The surface that this antibody Fv covered on its target, an Imm1 family immunity protein from Xanthomonas, was a patchwork of strands, loops and helical segments, with exposed hydrophobic side chains set among charged ones.

Target sequence: MQGNMIKAIEEVRQGAFAKSFDFDVESLDQCLDAVRRMNGGDRTLISFSVDGLSIMVGGGDGQYVVTMESDELIVNVVNSSASGDEFVEITVGGQACEYPDIYVVGLDQVEAALRHRIFNEEGQDVEYEVIPK

Starting Fv: VH: DVQLQESGPSLVKPSQTLSLTCSVTGDSKSRVYQSWIRKFPGNRLEYMGYVRGSKRPFYNPSLKSRISITRDTSKNQYYLDLNSVTTEDTATYYCANINSGYWGQGTLVTVSA VL: DIVLTQSPATLSVTPGNSVSLSCRASQSIADFLHWYQQKSHESPRLLIKYAFLLESGIPSRFSGSGSGTDFTLSINSVETEDFGMYFCQQSYYQLYTFGGGTKLEIK

Folding the sequences together gives this model.
């Protein structure tokens, strides 16, 4: 069994205040359990960190935005099924913002990105956009 | 599955505008990063540019004064206009959703007097 | 512009043997390197995304590896249907670029 220790930081809000909870995860299932707690309301931000890669998941309740960052680049997960013509309101870290629909993904796409970037699994149907630093 | 089909003239005279249409059928969700790519004689591939949703298109700087890529979402069509062509623009032109790996069959355009 | 240099330009192989094709980038592109196959009179066919992700429907004898500047496409036990051109393409920088190609031919 590969013992990759992934550091997770989950934010929970009470009104204007936020608390962060740091914990370790060892498997994809543990990552997804944390993502499934996201509800688009008081749980709208979680990050995973491993080997200099940071993956931020915002939103919840079936609508997510996923941004990945390393020292060299910033990467967004792209919804290849989106029309590209619409905006979706997503709350991230307690702030509701309009996001282009091409960046709004479902849980299956969050899972595929995590499998690809953290667990190095083949066969993932993923699409990314590099944001120049 | 997504299907892309290029259409337009196969012969264009020098100094004229090359105009091509890409028609997309099937899964309409594959409209992100609608690209044009061309393949020269000798197998060299050149990325020409893309349009992505409602955002401004991106153009290869080597073509920037001559190229226009536009879309008509109601028809699910994408257009390439390349102005002031020369014989060096003779190539097979492809439209593609390049990030998803869907390519049209390509159309050969010859620029000749 | 990011230059992708493919080697060898031509690779002659007997079916059943294994081969490796090289793609070298002029600057680091992390793992934003993709591999295409193009047979005569056909459109490019995406084989591998992001250095090693095998596309659906592509035979498992194809694999990719590499990161940064040096990338390899491997074909284990080449079949007659594999002959044709192979291109690498990068998506790290906004201007996507392609390699010059490797022709895989029989013997």
């Amino acid at each position: 069994m590969q013992g990759n220790m992934i550091k997770a930081i989950e934010e929970v809000r009470q009104g204007a205040f936020a608390k962060s909870f740091d914990f370790d995860v060892e498997s994809l299932d543990q990552c997804l359990d944390a993502v499934r707690r996201m509800n688009g309301g008081d749980r709208t931000l979680i990050s995973f960190s491993v080997d200099g890669l940071s993956i931020m998941v915002g939103g919840g309740d079936g609508q997510y935005v996923v941004t990945m960052e390393s020292d060299e680049l910033i990467v967004n997960v792209v919804n290849s099924s989106a029309s590209g013509d619409e905006f979706v309101e997503i709350t991230v870290g307690g702030q509701a913002c309009e996001y282009p629909d091409i960046y709004v993904v479902g849980l299956d796409q969050v899972e595929a990105a995590l499998r690809h970037r953290i667990f190095n699994e083949e066969g993932q149907d993923v699409e990314y956009e590099v944001i120049p630093k | 599955d997504v299907q892309l089909q290029e259409s337009g003239p196969s012969l264009v005279k020098p100094s004229q505008t090359l105009s091509l249409t890409c028609s997309v059928t099937g899964d309409s969700k594959s409209r992100v990063y609608q690209s044009w790519i061309r393949k020269f004689p000798g197998n060299r591939l050149e990325y020409m540019g893309y349009v992505r949703g409602s955002k401004r298109p991106f153009y290869n700087p080597s073509l920037k004064s001559r190229i226009s890529i536009t879309r008509d979402t109601s028809k699910n069509q994408y257009y390439l206009d390349l102005n002031s062509v020369t014989t060096e623009d003779t190539a097979t032109y492809y439209c593609a959703n390049i990030n998803s790996g869907y390519w049209g069959q390509g159309t050969l355009v010859t620029v000749s007097a | 512009d990011i230059v992708l240099t493919q080697s060898p330009a031509t690779l002659s192989v007997t079916p059943g043997n294994s081969v490796s094709l090289s793609c070298r980038a002029s600057q680091s592109i992390a793992d934003f390197l993709h591999w295409y196959q193009q047979k005569s009179h056909e459109s490019p066919r995406l084989l591998i995304k992001y250095a090693f992700l095998l596309e659906s429907g592509i035979p498992s004898r194809f694999s990719g590896s590499g990161s940064g500047t040096d990338f390899t496409l491997s074909i284990n036990s080449v079949e007659t249907e594999d002959f044709g051109m192979y291109f690498c393409q990068q998506s790290y920088y906004q201007l996507y670029t392609f390699g010059g190609g490797t022709k895989l031919e029989i013997k």

All structures and effects on binding described here were computed, and none was measured. Binder residues are labelled HC (heavy chain) or LC (light chain) and numbered sequentially along each chain, not by an antibody scheme. At the start, the HC lay against the target's S81–D85 loop, I102, E127 and E129, while the LC covered L73, V75, H116, R117 and Y128. Each trial was compared with the parent, the best design up to that point.

Trial 1 was LC A30K, in CDR-L1, where the alanine grazed target L73. The mutant was predicted to bind worse. It gave no reliable pose, so the lysine's contacts could not be read, though repulsion from nearby target R117 was a plausible cause.

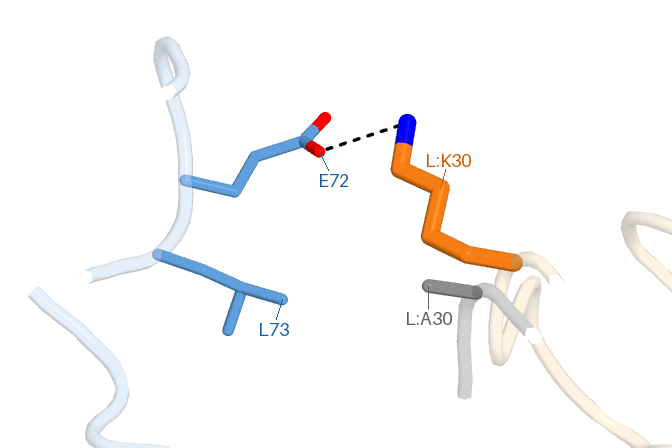
LC A30K beside target E72 and L73, with the old side chain gray, the new one orange and target residues blue. The close-ups each come from a single predicted structure, whose polar contacts are dashed; only those that persist from model to model count as bonds in the text.

In trial 2, LC Y92V replaced a CDR-L3 tyrosine that rested on target L73. Predicted affinity rose, and this became the parent. The valine packed against target V130 and P132 instead, suggesting that a compact hydrophobic group suited that stretch of strand. Neighboring contacts shifted too: LC D31 gained a hydrogen bond to target H116 and LC F32 met target R117, while LC K49 and LC Y50 lost some of their contacts along target V126–Y128.

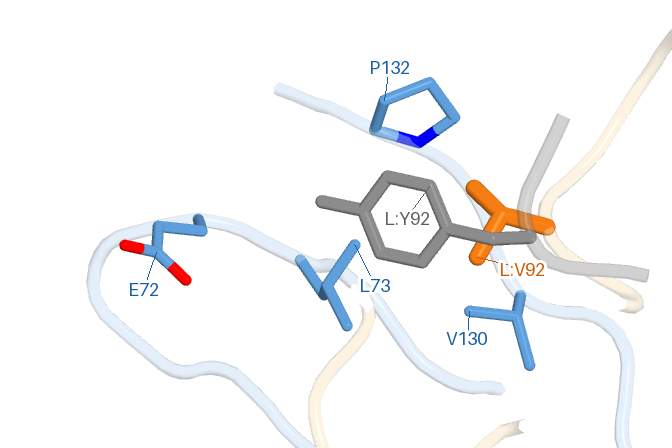
LC Y92V with target E72, L73, V130 and P132.

Trial 3, LC L54N, changed a CDR-L2 leucine that only brushed target E122. Predicted binding was essentially unchanged, and the parent stayed. The asparagine was just as peripheral, which probably explained the indifference.

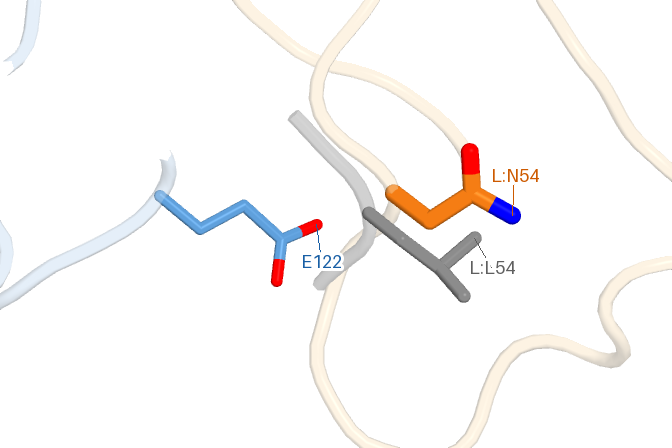
LC L54N next to target E122.

HC S30H, in trial 4, altered a CDR-H1 serine in faint contact with target S80. The modelled interface neither improved nor deteriorated, and the mutation was not kept. Histidine reached toward target E127 as well as S80, but engaged neither firmly.

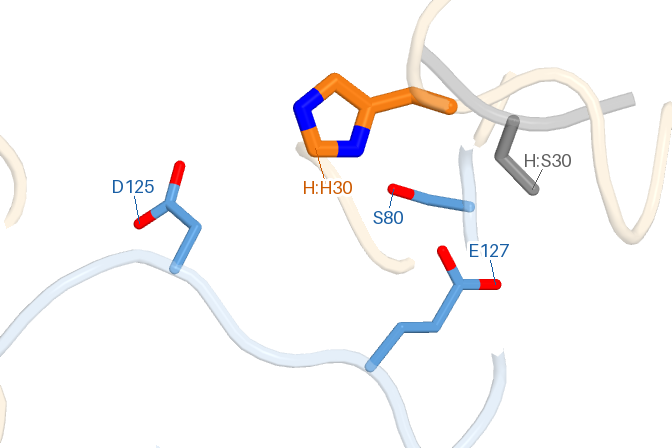
HC S30H with target S80, D125 and E127.

Trial 5 introduced LC A30E, again replacing the alanine at the edge of target L73. This design was predicted to bind far better and became the parent. The glutamate formed a salt bridge with target R117, hydrogen-bonded to S70 and packed on L73. It seemed to fit in both reach and charge, laying its methylenes against the leucine while its carboxylate joined LC D31 at the arginine.

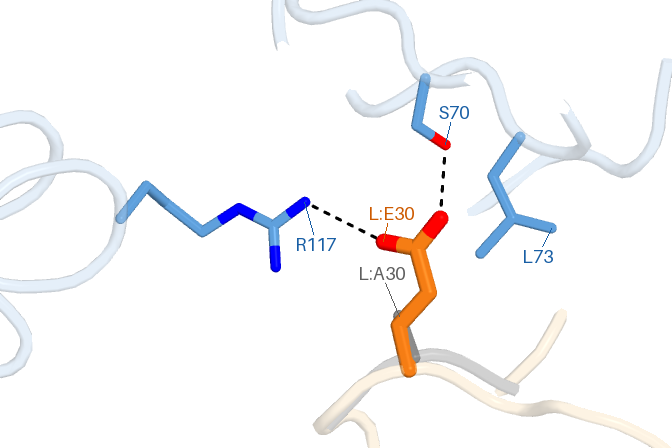
LC A30E with target S70, L73 and R117.

Trial 6 combined LC E30K+L54Y. The glutamate had engaged target S70, L73 and R117, and in this parent the leucine's backbone hydrogen-bonded to target E122. Predicted affinity fell sharply, and the pair was discarded. The lysine still reached target S70 and L73, but the salt bridge was gone; the tyrosine merely skimmed E122, and LC Y93 picked up packing on target P132. The two mutations were not separated, but together with trial 1 the result pointed to charge reversal beside target R117 as the likelier cause.

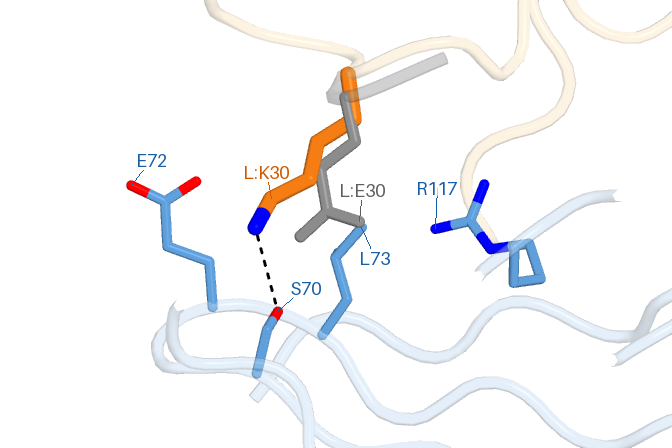
LC E30K with target S70, E72, L73 and R117.

In trial 7, HC S54G removed a CDR-H2 serine that hydrogen-bonded to target D85 through both backbone and side chain. The change was computed to be neutral and was not carried forward. Glycine kept only a glancing contact with target G84, so those bonds, probably exposed to solvent, appeared to be worth little.

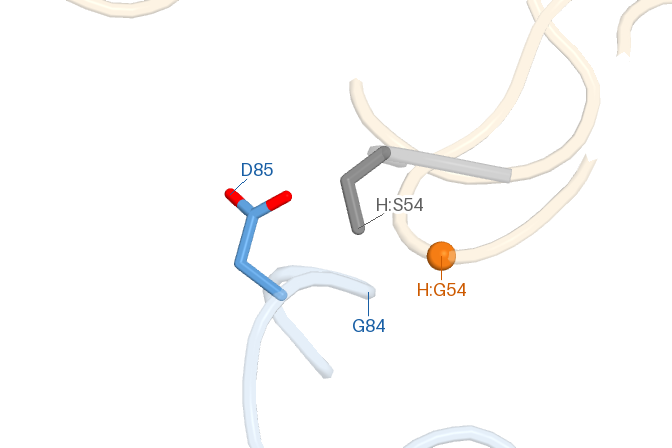
HC S54G beside target G84 and D85.

Trial 8 tested LC Y50D in CDR-L2. The tyrosine lay against target H116, V126 and Y128 and hydrogen-bonded to the Y128 backbone. The mutation was predicted to impair binding, so the parent stood. Aspartate held on to target H116 alone, and a new hydrogen bond from LC S28 to target E72 did not compensate. A short, charged side chain presumably could not cover the largely nonpolar patch that the ring had spanned.

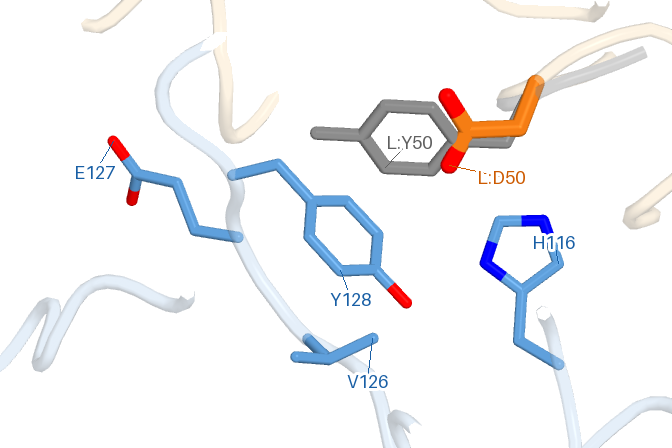
LC Y50D with target H116, V126, E127 and Y128.

Trial 9, HC S54Y, returned to the serine bonded to target D85. Predicted affinity stayed about level, and the serine was retained. The tyrosine packed on target F87, P100 and I102, hydrogen-bonded to Y103 and made a backbone bond with G84, while HC N99 lost its packing on target E127. The contacts did not explain why so much new packing brought no gain.

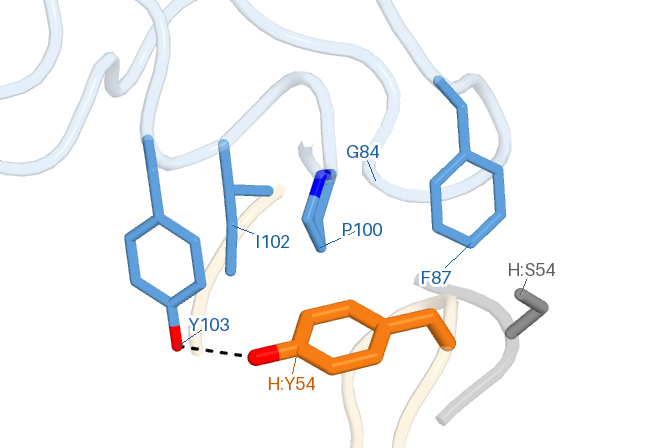
HC S54Y with target G84, F87, P100, I102 and Y103, the old binder laid onto the new pose.

Trial 10 paired HC Y33F+G53R. The CDR-H1 tyrosine hydrogen-bonded to target E129, and the CDR-H2 glycine sat loosely against target S83, G84 and D85. The modelled interface deteriorated, and neither mutation was kept. Phenylalanine, lacking the hydroxyl, made no stable contact, and arginine packed on target S83. HC S54 traded its backbone bond to target D85 for a bond to G84, HC R71 lost its salt bridge to D85, and HC R52 came off target I102. The missing hydroxyl, crowding of the loop by arginine, or both could have been responsible.

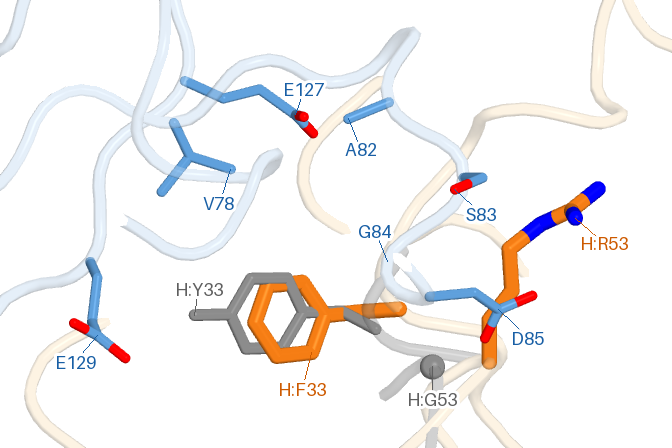
HC Y33F+G53R with target V78, A82, S83, G84, D85, E127 and E129.

In trial 11, LC S91I+Y93H changed CDR-L3. The serine was in marginal contact with target V130; the tyrosine made a backbone-to-backbone hydrogen bond with V130 and packed on V130 and I131. The pair was computed to be favorable and became the parent. Isoleucine remained marginal, while histidine kept the backbone bond and the packing on target I131 but no longer packed on V130. A smaller ring may have sat more comfortably along the strand, although the contacts gave no clear reason and neither mutation was tested alone.

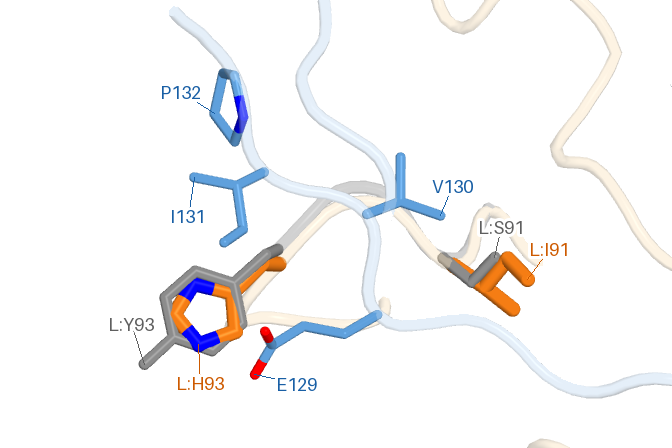
LC S91I+Y93H with target E129, V130, I131 and P132.

Trial 12 was HC N99Q + LC H93Q. The CDR-H3 asparagine leaned on target E127, and the histidine held target V130 and I131. This variant was predicted to bind worse and was dropped. HC Q99 still packed on target E127, but LC Q93 lost the histidine's contacts and only grazed target P132, from which LC V92 also withdrew. LC K49 gained bonds to target D125 and V126, and LC Y50 switched backbone partners from V126 to Y128. The loosening of CDR-L3 looked the likelier cause, though the HC mutation could not be excluded.

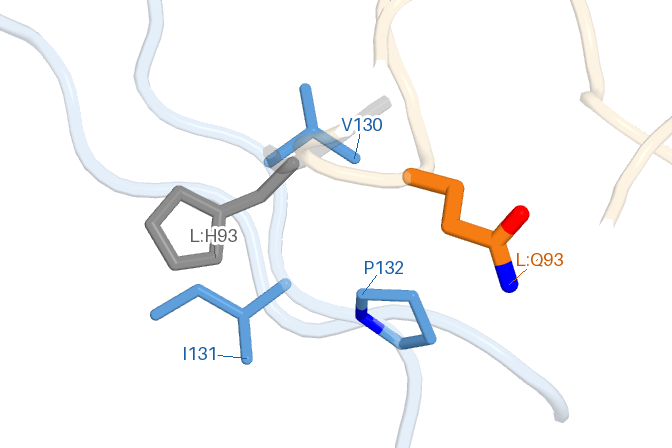
LC H93Q with target V130, I131 and P132.

HC K55R, in trial 13, exchanged a CDR-H2 lysine that lightly touched target P100 and Y103. Predicted binding hardly moved, leaving the parent in place. Arginine packed on target I102, but that contact apparently added little.

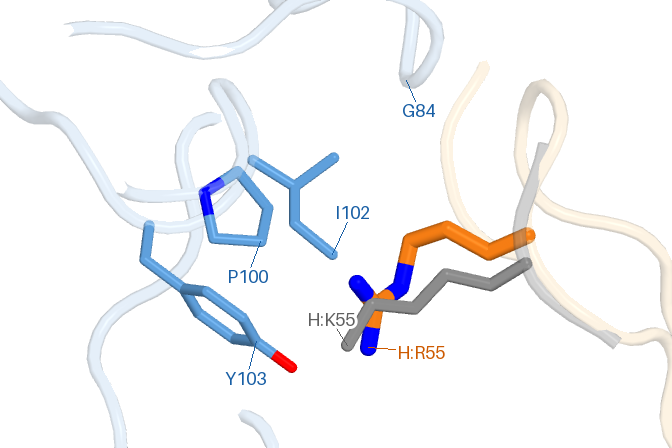
HC K55R with target G84, P100, I102 and Y103.

Trial 14, LC I91A, trimmed the isoleucine at the fringe of target V130. The modelled interface was about as good as before, and the isoleucine stayed. Alanine was equally marginal. Elsewhere, gains such as a hydrogen bond from HC S100 to target E127 came with losses such as the packing of HC V32 on target S80. Bulk at LC 91 thus seemed unnecessary, hinting that the histidine had mattered more in trial 11.

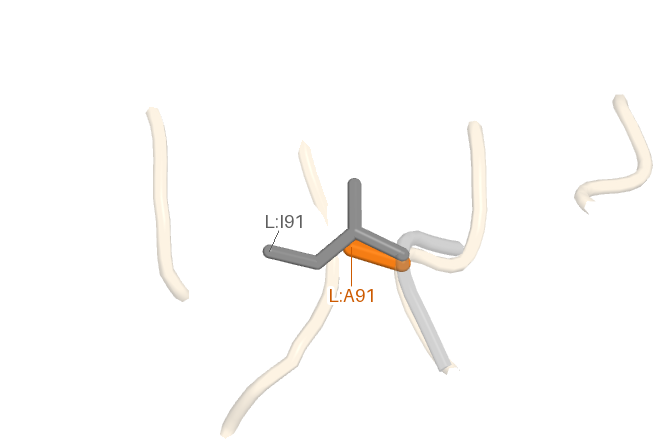
LC I91A, with no target residue close enough to be drawn.

The best design overall came from trial 11 and carried LC A30E+S91I+Y92V+Y93H with an unchanged HC. It was predicted to bind far better than the start, with a confidently modelled interface.

Final Fv: VH: DVQLQESGPSLVKPSQTLSLTCSVTGDSKSRVYQSWIRKFPGNRLEYMGYVRGSKRPFYNPSLKSRISITRDTSKNQYYLDLNSVTTEDTATYYCANINSGYWGQGTLVTVSA VL: DIVLTQSPATLSVTPGNSVSLSCRASQSIEDFLHWYQQKSHESPRLLIKYAFLLESGIPSRFSGSGSGTDFTLSINSVETEDFGMYFCQQIVHQLYTFGGGTKLEIK

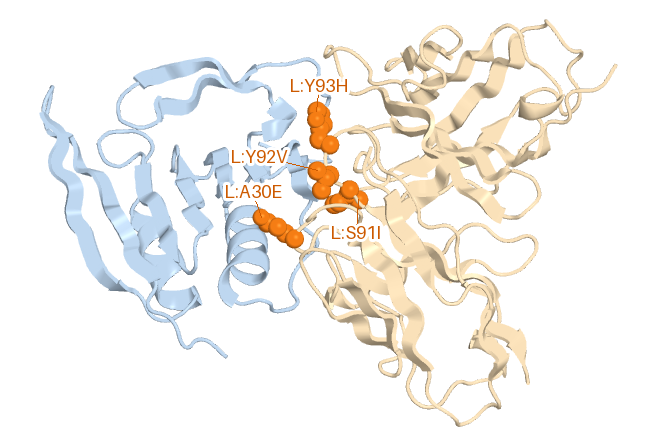
The whole final complex, with the target pale blue, the binder pale orange and the side chains that differ from the start as orange spheres.

Above all, the predictions favored an acidic side chain at LC 30 long enough to pack on target L73 and pair with R117, alongside LC D31. They favored an aromatic ring at LC 50 over target H116 and Y128, with LC F32 covering the adjoining hydrophobic patch, though that residue was never varied. Along target V130–P132, they preferred compact valine at LC 92 and a ring at LC 93 that preserved the backbone bond, with histidine in the best design. On the HC side, the favored models kept a hydroxyl at HC 33 for target E129, glycine at HC 53, and the untested arginines HC R52 and HC R71 opposite target E129 and D85.

The changes to avoid were lysine at LC 30 and aspartate at LC 50, and, less certainly because they came in pairs, HC Y33F+G53R and HC N99Q + LC H93Q. The single substitutions tried at HC 30, 54 and 55 and at LC 54 and 91 made little predicted difference, even when they added contacts.